# Edits to an antibody Fv against Rv0324

The target is the ArsR-type helix-turn-helix domain of the *Mycobacterium tuberculosis* transcriptional regulator Rv0324.

Target sequence, whose residues carry no prefix: RKAALLDQVARVGKALANGRRLQILDLLAQGERAVEAIATATGMNLTTASANLQALKSGGLVEARREGTRQYYRIAGEDVARLFALVQVVADEHL

Starting Fv, numbered sequentially along its heavy (H:) and light (L:) chains: VH: QITLKESGPTLVKPTQTLTLTCTFSGFSLNPTMTAFSWIRQPPGKALEWLALIGLGNKKANNPSLKSRLTVTKDTSKNQVVLTMTNMDPVDTATYYCARLFRGFTFDYWGQGTLVTVSS VL: DIQMTQSPSSLSTSVGDRVTITCRASQGISIFLAWYQQKPGKAPKLLIYEADSLKSGVASRFSGSGSGTDFTFTISSLQPEDVATYFCQQTLSVPPTFGQGTKLEIK

Co-folded model of the target and the binder:
Amino acid sequence: RKAALLDQVARVGKALANGRRLQILDLLAQGERAVEAIATATGMNLTTASANLQALKSGGLVEARREGTRQYYRIAGEDVARLFALVQVVADEHL
Amino acid sequence: QITLKESGPTLVKPTQTLTLTCTFSGFSLNPTMTAFSWIRQPPGKALEWLALIGLGNKKANNPSLKSRLTVTKDTSKNQVVLTMTNMDPVDTATYYCARLFRGFTFDYWGQGTLVTVSS
Amino acid sequence: DIQMTQSPSSLSTSVGDRVTITCRASQGISIFLAWYQQKPGKAPKLLIYEADSLKSGVASRFSGSGSGTDFTFTISSLQPEDVATYFCQQTLSVPPTFGQGTKLEIK
């Protein structure tokens, strides 16, 4: 039981351990966006943005929903928003 | 149903600090997962975006206003507060708070409050 | 900052007429453009987002098109209640910026 929880903690950590994915989270902290908007704002091509969004979704950090022909992503929940904010505070303390 | 209402002084003198409060309410509104902006409109002129406070208290300010702006969110009071220092007559405008919808699109707006900066 | 330039600045036309307003961005913004309606003394109302998506509850006579730098807003058949000022806004980057507006009147 403890091992299963720690495996999930590690999955969250792996999803966060990428500068491109952190850029996406920073953008989504402002609100949900279509995949094309995320790609444009972060300077990624669509394939790279999609791959990083799938990695974030797999880690439980973002959720996807479809509306018409577009797919939108948002921060998965309140706890994720708080986690990302706190990680930034910790990082800023070491600058 | 989401409602937003701006409140604060309608007249301030040059150099004074303006503090405006946006009070929000609505079914199923989660304030920590909702982003808000302040936007102003000088009489007869285009809208100007001022500042944002987002998820996890993510903040962004219009660079043209430098460090004059502070935005905070108090979810226990359902309030977003704008503080703007060193007011000048050119800052006379109607001030709106608005909810972000997708990206920098604003789907719900308060009715606005006119702030006049004059001696 | 990305400048948004609207044309025309004002327009007077008849009920039932087709209305076209254009908006140009100073640099490419893909589809990230919104259109708002503002009546005197009132806050703006979001009509269209992402260039061509109609906001829920907005009449189907309103539409938008375009991408990149050139965008068009259309009212297919002008109604009396459509008298207002219309604004475009780029929704991509900080600071989000608005057009100067197009004042629409009925002859």

All structures and outcomes described here are computed, and none is measured.

## Step 1: L:D52Y

In CDR-L2, L:D52 forms a salt bridge with target R70. Predicted affinity after L:D52Y is essentially unchanged, and the starting design remains the parent, the best design so far. Tyrosine hydrogen-bonds to R70 and lies against it, which may compensate for the lost charge pair.

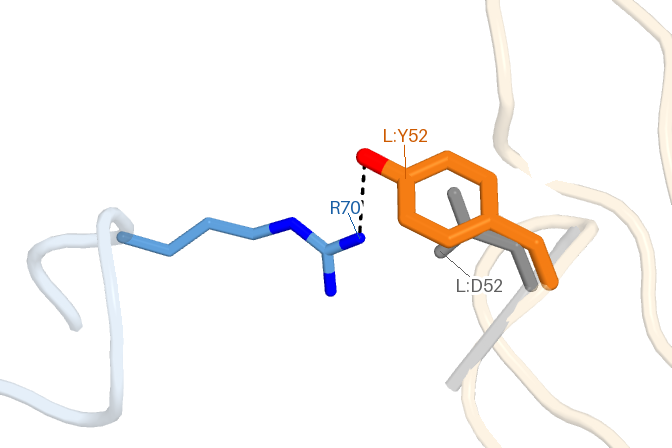
L:D52Y beside R70, with the old side chain in gray, the new one in orange and the target in blue. Each close-up shows one of several predicted models, with close polar atoms joined by dashes; the text counts only contacts that most of the models share.

## Step 2: H:L55M

In CDR-H2, H:L55 rests on the helical residue A29, and their backbones share a hydrogen bond. Modelled binding after H:L55M is worse than that of the parent. Methionine keeps both interactions, and H:K58 gains a hydrogen bond to Q88, so the contacts do not explain the decline.

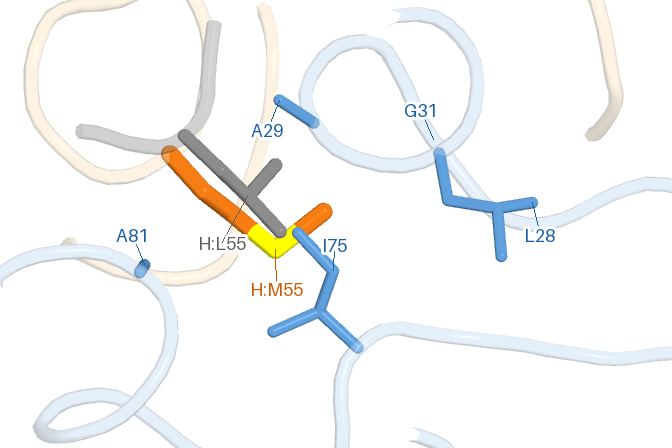
H:L55M among target L28, A29, G31, I75 and A81.

## Step 3: H:R102D

In CDR-H3, H:R102 forms salt bridges with E32 and E67, packs against E32 and Y72, and hydrogen-bonds to Y72, close to the like charge of R65. Introducing H:R102D is predicted to lower binding sharply. The complex cannot be modelled reliably, so its contacts are unknown. Repulsion between aspartate and the two glutamates is a likely cause.

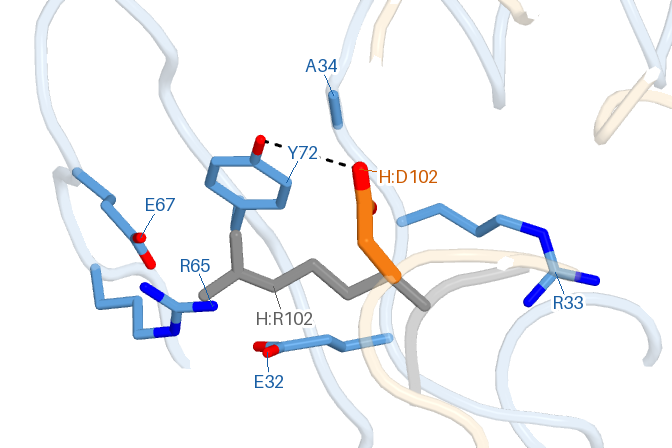
H:R102D with target E32, R65, E67 and Y72.

## Step 4: H:R102Q

Neutral glutamine now replaces the same arginine between E32 and E67. Relative to the parent, the computed outcome for H:R102Q is a loss. Glutamine still touches Y72 and hydrogen-bonds to it and to R65, but both salt bridges vanish. Together with the aspartate result, this suggests that the site favors a positive charge.

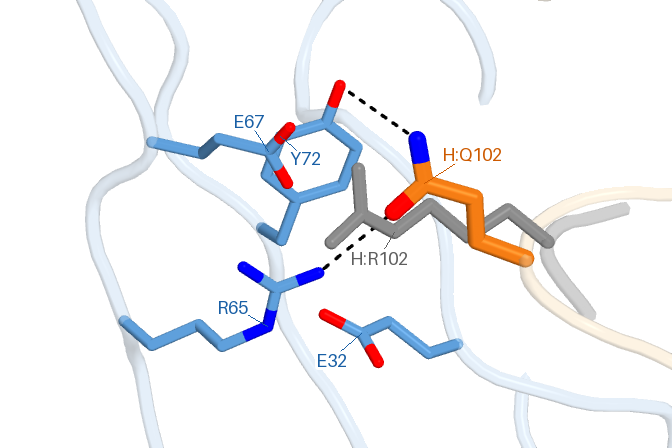
H:R102Q near target E32, R65, E67 and Y72.

## Step 5: H:L55Y

This edit puts an aromatic ring in place of the leucine lying on A29. With H:L55Y, predicted binding weakens. Tyrosine retains the A29 interactions and reaches G31. Elsewhere, the H:G56 backbone gains a hydrogen bond to E78, while those from H:T32 to E78 and L:S53 to R70 disappear. Since methionine also fares worse, leucine's compact, branched shape may fit best.

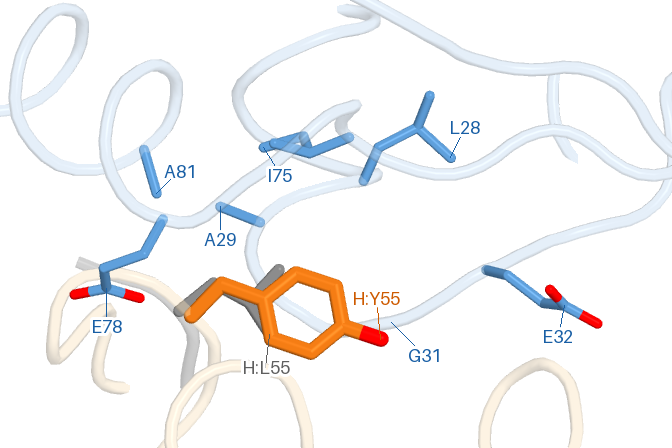
H:L55Y with target A29, G31, I75 and E78.

## Step 6: H:M33F

In CDR-H1, H:M33 lies across I75, G77 and E78. If H:M33F is applied, binding is expected to go down, so the parent is still the starting design. Phenylalanine touches only G77 and E78, and L:S53 loses its bond to R70, although other contacts form. A rigid ring may follow this surface less well than flexible methionine.

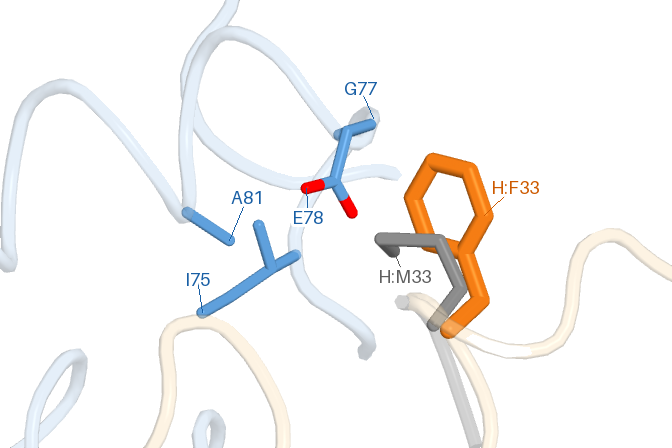
H:M33F beside target I75, G77, E78 and A81.

## Step 7: H:T32S + H:F104Y

H:T32 in CDR-H1 touches and hydrogen-bonds to E78, while H:F104 in CDR-H3 only grazes Q30 and R33. Predicted affinity after H:T32S + H:F104Y is greatly improved, and this variant becomes the parent.

Serine preserves the E78 interactions. Tyrosine settles against Q30 and R33 and hydrogen-bonds to both. H:K58 also reaches Q30, and framework residue L:Y49 bonds to E67. The added hydroxyl plausibly suits its polar neighbors, but neither edit is tested alone, so the gain belongs to the pair.

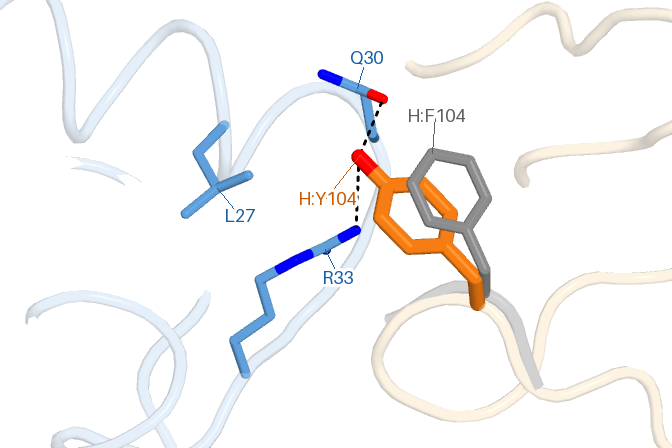
H:F104Y with target L27, Q30 and R33.

## Step 8: H:A60V

In CDR-H2, H:A60 makes only marginal contact with Q30. Modelled binding after H:A60V is better than that of the parent, and the edit is carried forward. Valine packs against Q30 with no other contact changing, so its two extra carbons probably fill a small gap.

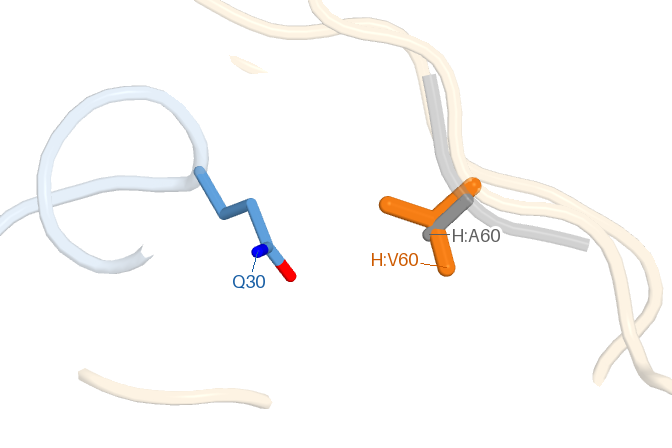
H:A60V next to target Q30.

## Step 9: H:M33E + L:S30F

In the current parent, H:M33 rests on G77 and E78, and L:S30 in CDR-L1 hydrogen-bonds to E36. Introducing H:M33E + L:S30F is predicted to lower binding, and neither edit is kept.

Glutamate touches E78 and bonds to its backbone but leaves G77, while H:S32 loses its own bond to E78. Phenylalanine meets E36 without a hydrogen bond. Placing one acid beside another could be costly, as could depriving E36 of a polar partner; the two effects cannot be separated.

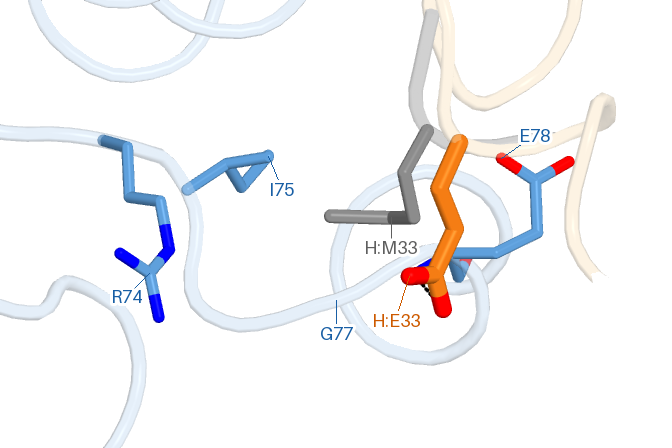
H:M33E among target R74, I75, G77 and E78.

## Step 10: H:G103D

In CDR-H3, H:G103 shares a main-chain hydrogen bond with the target loop residue E32. The computed outcome for H:G103D is a wash, and the parent keeps glycine. Aspartate preserves that bond and adds one to the A34 backbone, while H:L100 meets G31. The cost of stripping water from a carboxylate may cancel these additions.

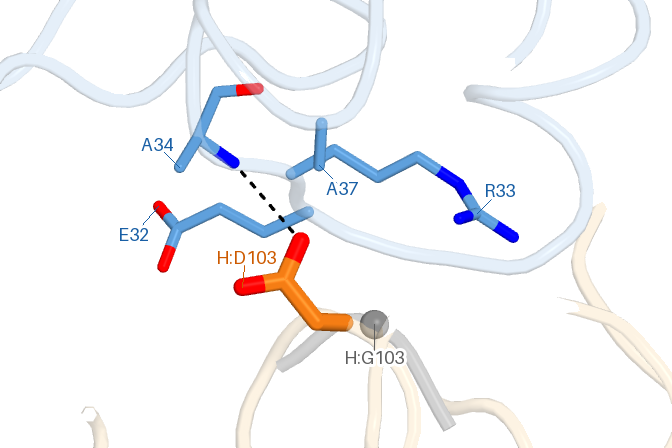
H:G103D with target E32, R33, A34 and A37.

## Step 11: H:K58L + L:F32V

H:K58 in CDR-H2 forms a salt bridge with D26 and lies along A29 and Q30, while L:F32 in CDR-L1 covers A34, E36 and A37. With H:K58L + L:F32V, predicted binding weakens, and the parent stands.

Leucine keeps the packing but cannot pair with D26, and valine reaches only A37. Hydrogen bonds from H:Y104 to R33 and L:S30 to E36 also disappear. The missing charge, the reduced coverage or both may be responsible.

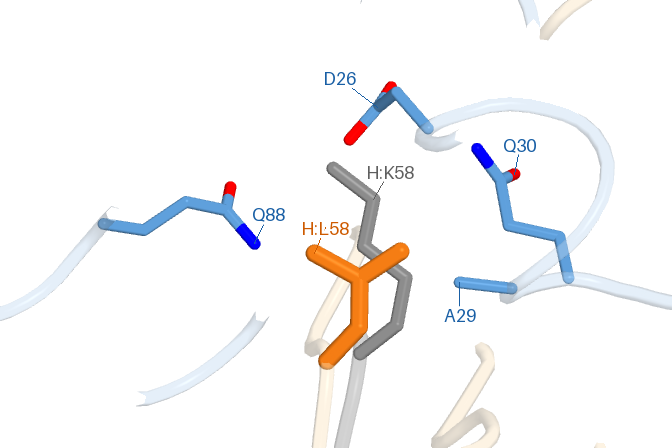
H:K58L near target D26, A29, Q30 and Q88.

## Step 12: L:E50W

In CDR-L2, L:E50 sits against R70 and Y72, with a salt bridge to the first and a hydrogen bond to the second. If L:E50W is applied, binding is expected to go up slightly, and this variant becomes the parent.

Tryptophan spans the strand residues E67, R70 and Y72 and makes a backbone hydrogen bond with R70. L:Y49 now packs against E67, and H:R102 is no longer close to R65. Broader packing and less repulsion may just outweigh the lost salt bridge.

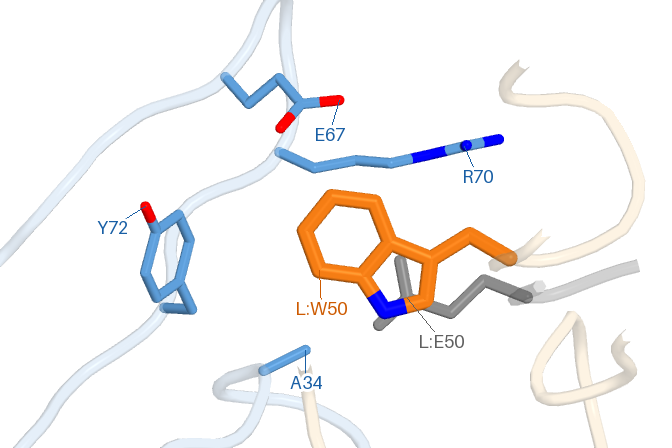
L:E50W with target A34, E67, R70 and Y72.

## Step 13: L:V94S

In CDR-L3, L:V94 merely brushes Q30. Predicted affinity after L:V94S is about the same, and valine stays. Serine has no persistent target contact, consistent with a peripheral position. H:Y104 also loses its interactions with R33, which suggests that these are not essential.

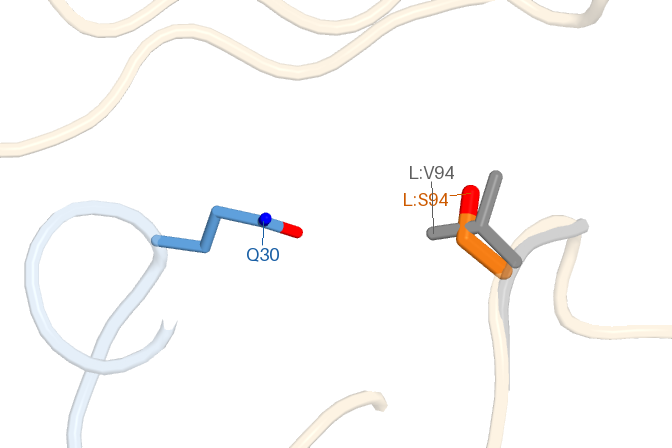
L:V94S and target Q30.

## Step 14: H:R102K + L:W50E

H:R102 pairs with E32 and E67 and bonds to Y72, while L:W50 covers E67, R70 and Y72. Modelled binding after H:R102K + L:W50E is slightly worse than that of the parent, which is retained.

Lysine keeps the E67 salt bridge and Y72 packing, but loses E32 and the Y72 hydrogen bond and sits near R65. Glutamate recovers its earlier contacts, while L:Y49 leaves E67. Undoing step 12 could alone account for so small a loss, so lysine may be tolerated.

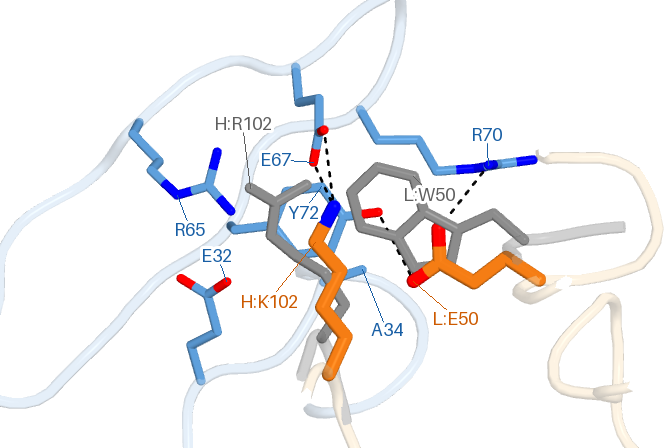
H:R102K + L:W50E among target E32, R65, E67, R70 and Y72.

## H:T32S + H:A60V + H:F104Y + L:E50W

The best design overall comes from step 12 and is predicted to bind far better than the start, with a confidently modelled interface.

Its sequence is: VH: QITLKESGPTLVKPTQTLTLTCTFSGFSLNPSMTAFSWIRQPPGKALEWLALIGLGNKKVNNPSLKSRLTVTKDTSKNQVVLTMTNMDPVDTATYYCARLFRGYTFDYWGQGTLVTVSS VL: DIQMTQSPSSLSTSVGDRVTITCRASQGISIFLAWYQQKPGKAPKLLIYWADSLKSGVASRFSGSGSGTDFTFTISSLQPEDVATYFCQQTLSVPPTFGQGTKLEIK

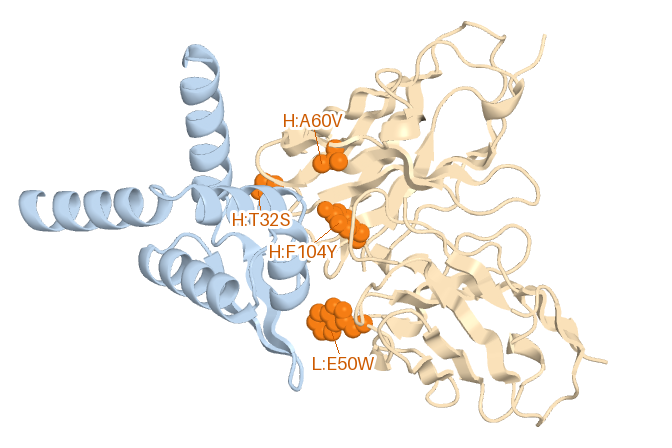
The final complex, with the target in pale blue, the binder in pale orange and the side chains that differ from the start as orange spheres.

## What the predictions favor

In CDR-H3, the predictions favor a positive side chain at H:102, where arginine reaches both E32 and E67. Tyrosine at H:104, facing Q30 and R33, is favored together with serine at H:32, facing E78. Moderately sized hydrophobic residues suit the nearby surface: leucine at H:55 on A29, valine at H:60 on Q30, and methionine at H:33 on G77 and E78. Tryptophan at L:50 adds a slight advantage over glutamate.

On the weaker evidence of paired edits, it is prudent to keep lysine at H:58 for D26, a hydrogen-bond donor at L:30 for E36, and an aromatic ring at L:32. L:52, L:94 and H:103 each tolerate the one alternative tried.

The predictions disfavor aspartate at H:102 above all, and also glutamine there, methionine or tyrosine at H:55, and phenylalanine at H:33. Matching local charge and shape appears to matter more than simply adding contacts.